# Mutating a Minibinder Against a Tail Fiber Assembly Protein

The target was a tail fiber assembly protein from *Pseudophaeobacter*.

Target sequence: MNMPEPKKKTPPHKKFVFHDLATGVISQVLVIPETMAKLNLQPGEVFTEISMDLDVDPVAQKIGPNGGFVPHVPAIDTARLLREIRVERNHRLTACDWTQAPDAPVDKAAWQAYRQQLRDLMGTITDPQNVSWPARPTSEEQ

Starting binder sequence: QPEYRFRLRLVEREGGRARFELEKSPRFTVELADNAERTIYFPDGSRVELRPRPDSEDVEFTVRVQ

All structures and effects described here were predicted by a structural model and have not been verified by experiment.

## Mutant 1

T29I + E31I + Y41V was computed to be unfavorable relative to the starting binder, the initial working design. The original residues made backbone hydrogen bonds to target V31, V29 and N40, respectively. Such bonds can survive side-chain changes, yet the mutant had no reliable placement, and the cause was unclear.

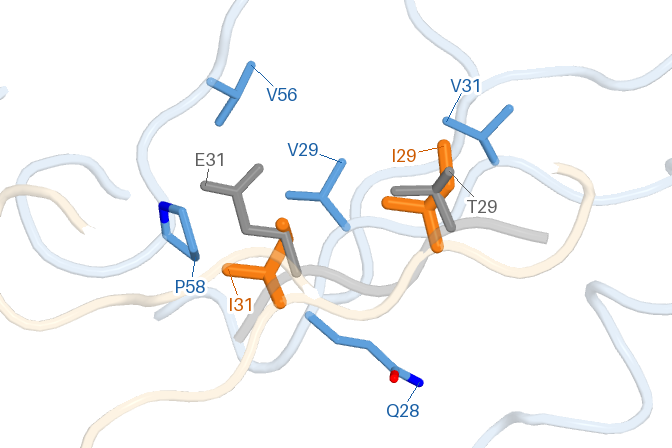
E31I and T29I overlaid on the earlier pose, with old side chains gray, new ones orange, and target residues, including V29, V31 and P58, blue. Only one of the repeated predictions is pictured each time, with dashes for its possible hydrogen bonds; the text goes by what most predictions agree on, which may be fewer bonds.

## Mutant 2

R17L + Y41I + F42H was predicted to impair binding severely. Leucine could not keep binder R17's salt bridge to target D57, and histidine put a more polar ring where binder F42 had rested against target M36. Either change may explain why no dependable complex emerged.

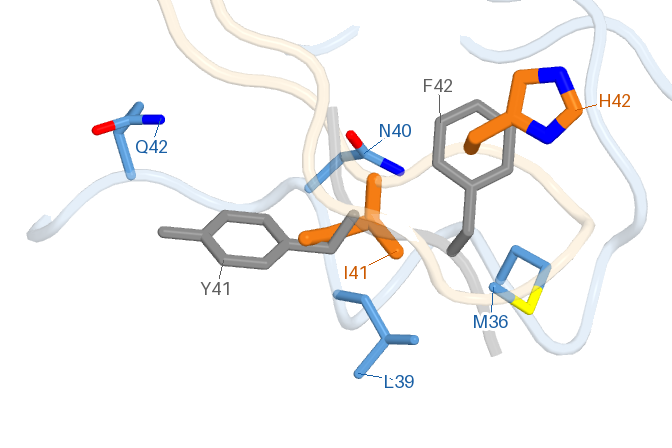
Y41I and F42H beside target M36, L39 and N40.

## Mutant 3

For R17V + I40N + S56W, the predicted effect was strongly negative. The bridge to target D57 was again impossible, and polar asparagine replaced an isoleucine near hydrophobic target L30. Binder S56 had only grazed target R83. The new contacts could not be established.

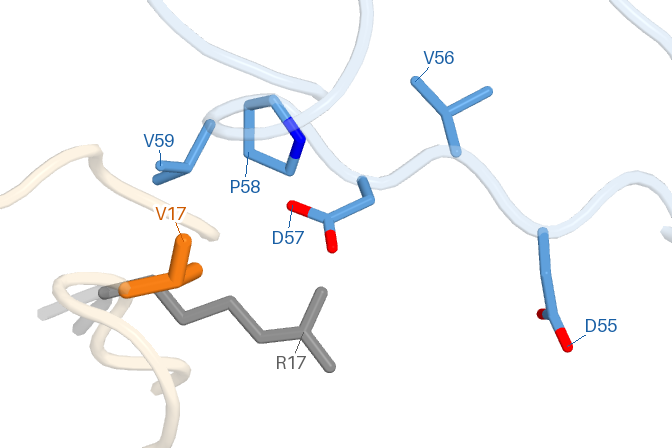
R17V with target D55, D57 and P58.

## Mutant 4

G16N + R17L + L32A was computed to be highly unfavorable. Besides removing the arginine's charge, it shortened binder L32, which had lain against target Q28, while binder G16 had been peripheral. The binder's position became uncertain.

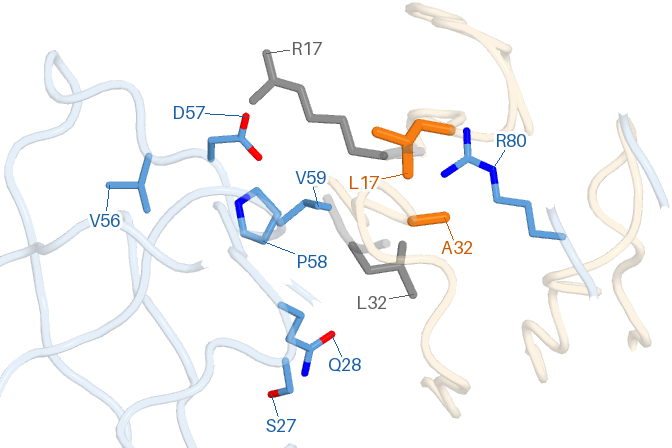
R17L and L32A overlaid on the earlier pose, near target Q28 and D57.

## Mutant 5

The predicted effect of L32F + R38I + E57P was negative. Binder R38 had formed a salt bridge with target E45 and hydrogen bonds to target S27 and the N40 backbone. Isoleucine could supply none of these, a plausible reason for the unresolved binding mode, although the other mutations also altered contacting residues.

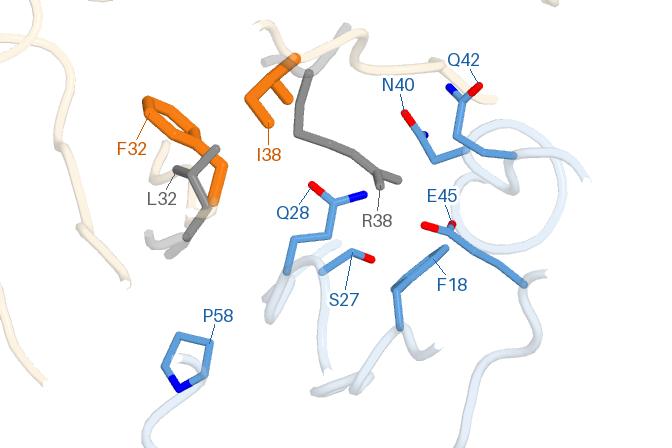
R38I and L32F overlaid on the earlier pose, near target S27, Q28 and E45.

## Mutant 6

A33E + F42V + P43M was predicted to impair binding greatly. Binder F42 and P43 had together covered target M36, with the proline also reaching target L39. No convincing complex remained, perhaps because this hydrophobic cover had been reshaped.

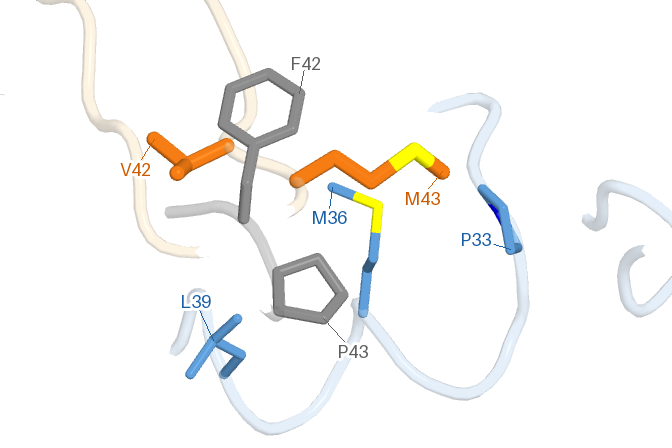
P43M and F42V overlaid on the earlier pose, near target M36 and L39.

## Mutant 7

F28R + E31K + S56P had a large negative predicted effect. Lysine might have relieved repulsion between binder E31 and target D55, but arginine put a charge where binder F28 had met nonpolar target I32, P33 and M36. Without a trustworthy placement, neither idea could be checked.

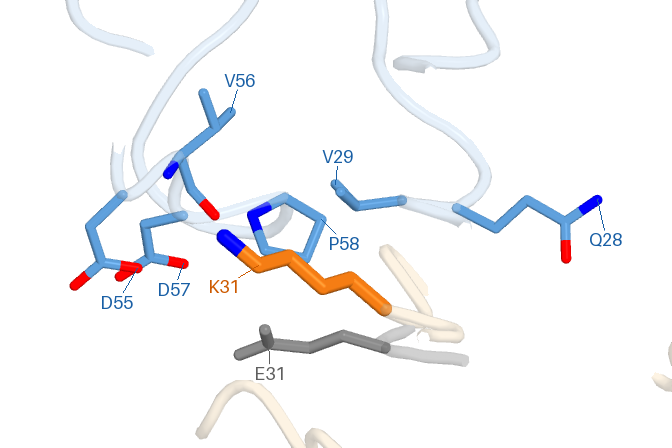
E31K overlaid on the earlier pose, near target V29, D55 and P58.

## Mutant 8

F28L + P43E + V59A was predicted to improve binding and became the working design. Binder L28 kept only target I32 among the phenylalanine's partners, while binder P26 picked up target M36. Binder E43 preserved the proline's packing against target M36 and L39 and added a hydrogen bond to target T35, a possible source of the gain. Neither residue at binder position 59 made lasting contact.

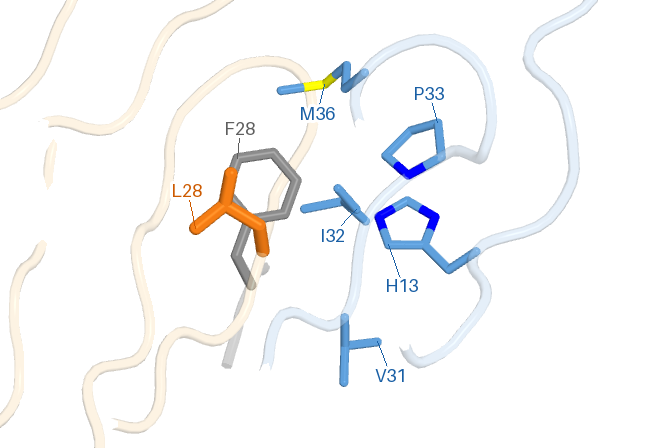
F28L with target H13, I32, P33 and M36.

## Mutant 9

R13M + R17L + R38Y was computed to be very unfavorable. In the working design, binder R17 paired with target D55 and binder R38 with target E45, whereas binder R13 was marginal. Losing both salt bridges probably contributed to the absence of a well-defined complex.

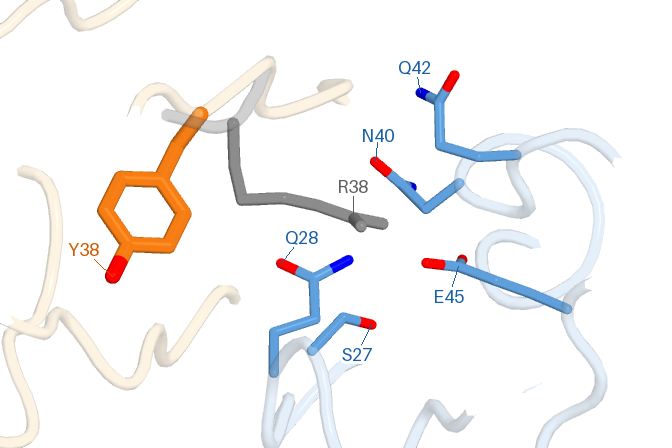
R38Y overlaid on the earlier pose, near target S27, Q28 and E45.

## Mutant 10

For S25D + T29I + A33P, the predicted effect was strongly positive, and all three mutations entered the working design. Binder D25 hydrogen-bonded to target H13, where serine had made no steady contact, although binder R27 lost its backbone bond to that histidine. Binder P33 settled against target P58 and V59, which alanine had only brushed. Binder I29 kept threonine's backbone bond and packing with target V31.

Elsewhere, binder R17 and E43 gained packing against target D57 and T35, respectively, while binder P26 left target P33 and M36. A better hold near both ends of the binder's third strand may explain the gain, but no mutation was tested alone.

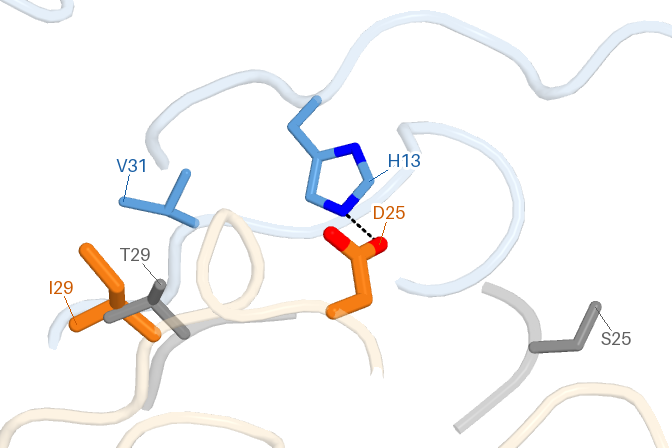
T29I and S25D with target V31 and H13.

## Mutant 11

E31I + Y41V + R47S was computed to be about neutral and was not kept. Binder I31 removed a negative charge near target D55 and touched target P58, while binder V41 still met target L39. Both retained their backbone bonds, but binder E43 lost contact with target L39. Binder position 47 stayed out of the interface. With I29 already present, this binder carried every mutation from mutant 1, suggesting that their effect depended on the surrounding sequence.

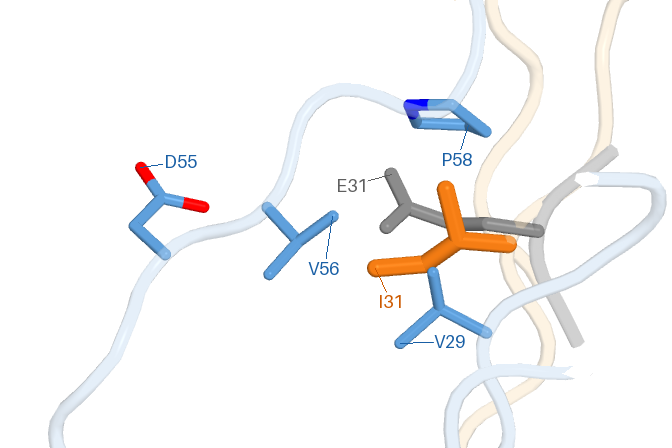
E31I with target V29, D55 and P58.

## Mutant 12

R17Y + R19L + I29Y was predicted to impair binding sharply. Binder Y17 still lay against target D57 and P58, but lacked arginine's salt bridges to target D55 and D57 and its hydrogen bond to the V56 backbone. Binder Y29 retained target V31, and position 19 had no steady partner. Packing apparently could not replace charge pairing, though binder D25 also lost its bond to target H13.

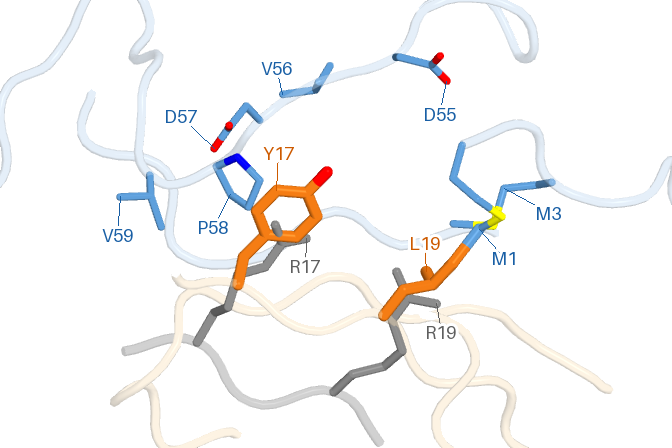
R17Y and R19L with target D55, D57 and P58.

## Mutant 13

The predicted effect of E31I + I40F + E57P was roughly neutral, leaving the working design unchanged. Binder F40 made fuller contact than isoleucine, reaching target L30, I32, M36 and N40, and binder I31 leaned on target V29 and P58. Binder position 57 lost a faint contact with target V87, and binder E43 stopped packing against target T35. The added hydrophobic contact brought no net predicted benefit.

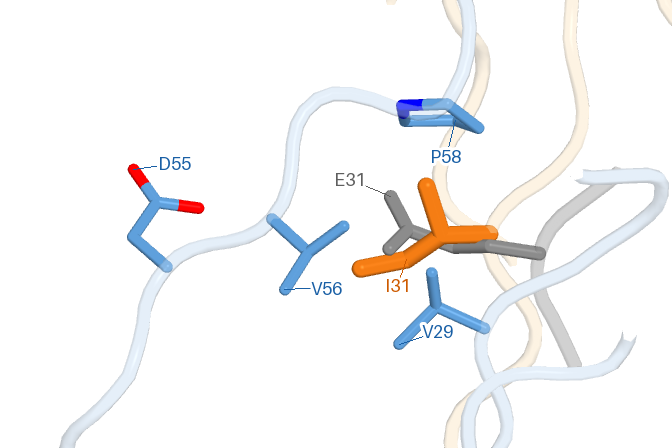
E31I beside target V29, V56 and P58.

## Mutant 14

R17K + R27P + I40F was computed to be unfavorable. Despite its positive charge, binder K17 touched only target P58 and bridged neither aspartate. Binder P27 made a backbone bond to target H13 as binder D25 lost its own bond there. Since binder F40 packed as in the neutral mutant 13, the other mutations were likelier causes.

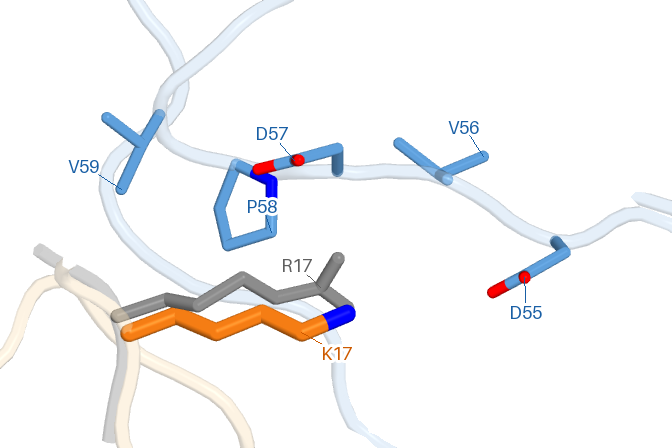
R17K with target D55, D57 and P58.

## Mutant 15

D25L + R27Q + E43D had a strongly negative predicted effect. Leucine could not reproduce binder D25's hydrogen bond to target H13, which binder R27 had also touched. Aspartate may have been too short to span target T35, M36 and L39 as glutamate had. The mutant could not be placed reliably.

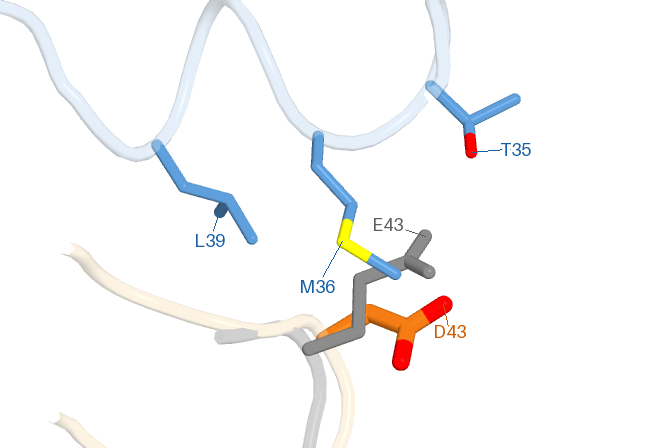
E43D with target T35, M36 and L39.

## Mutant 16

R17K + I29M + Y41M was predicted to impair binding. Both methionines preserved their predecessors' contacts. Binder K17 bridged to target D57 this time but missed target D55 and V56, suggesting that arginine's broad, branched tip better suited this acidic loop. The bond between binder D25 and target H13 also disappeared again.

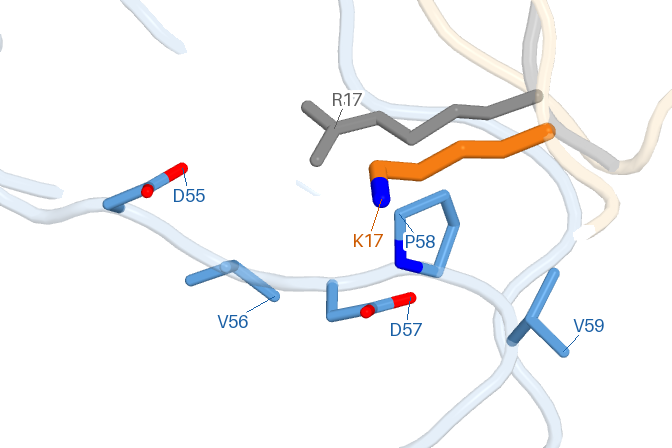
R17K beside target D55, V56 and D57.

## Mutant 17

R38W + E43R + A59E was computed to be markedly unfavorable. Tryptophan could not replace binder R38's salt bridge to target E45, and the binder's charge beside target T35 was reversed. Either could have left the complex poorly defined.

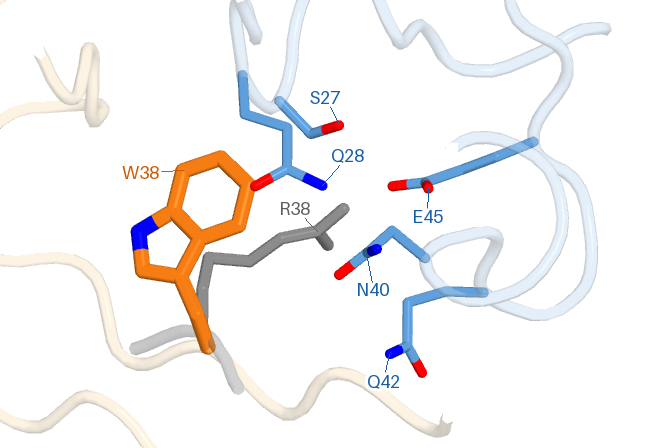
R38W overlaid on the earlier pose, near target S27, Q28 and E45.

## Mutant 18

For L28K + I29M + R38E, the predicted effect was very negative. Lysine brought charge to where binder L28 had met target I32 and M36, and glutamate would be expected to repel target E45. No credible arrangement was found to confirm either mismatch.

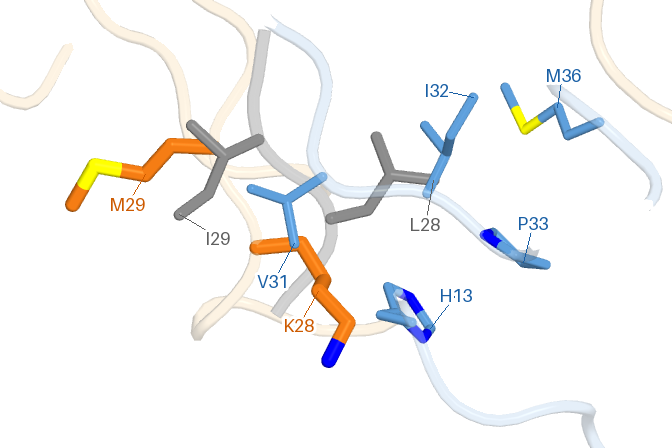
L28K and I29M overlaid on the earlier pose, near target V31, I32 and M36.

## Mutant 19

N35K + I40D + E43T was predicted to impair binding heavily. It replaced binder N35, which had hydrogen-bonded to target D77, put a charge near target L30 and M36, and shortened the side chain facing target T35. The resulting geometry was too uncertain to separate these effects.

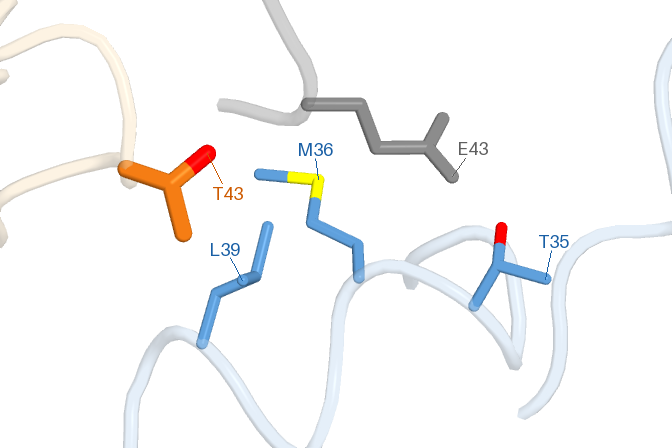
E43T overlaid on the earlier pose, near target T35, M36 and L39.

## The final design and what the target wants

The best design was mutant 10, carrying S25D + F28L + T29I + A33P + P43E + V59A, a combination predicted to improve binding greatly over the start.

Final binder sequence: QPEYRFRLRLVEREGGRARFELEKDPRLIVELPDNAERTIYFEDGSRVELRPRPDSEDAEFTVRVQ

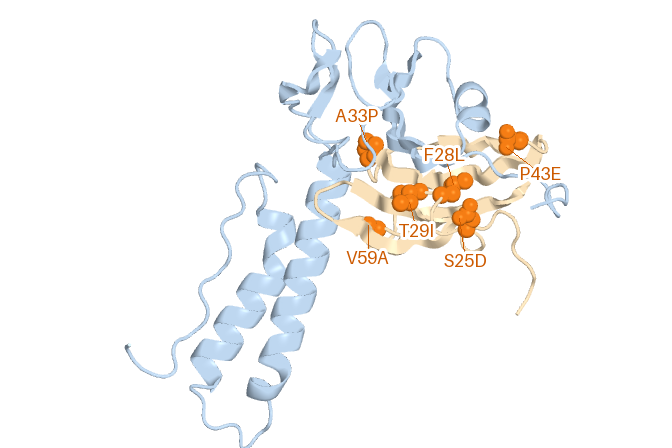
The final complex, with the target pale blue, the binder pale orange and the mutated side chains as orange spheres.

The predictions favored a binder strand paired through the backbone at positions 29 and 31 with target V31 and V29, supported by binder V30 and L32 against target L30 and Q28. They also favored two binder arginines: R17 for target D55 and D57, and R38 for target S27 and E45. Every mutant replacing either fared worse, even with lysine at 17, although mutations always came in groups, so single-position preferences remained inferences.

Around target I32 and M36, the favored binder residues were hydrophobic, with leucine at 28, isoleucine or phenylalanine at 40 and phenylalanine at 42, alongside a glutamate at 43 that could both pack and reach target T35. At the edges, the best model had binder D25 on target H13, binder P33 on target P58 and V59, and binder D34 and N35 paired with target R80 and D77.

The predictions argued against replacing either arginine, placing positive charge at binder position 28, making position 40 polar, or shortening E43. Extra hydrophobic contact at 31 and 40 could be tolerated but offered no computed advantage.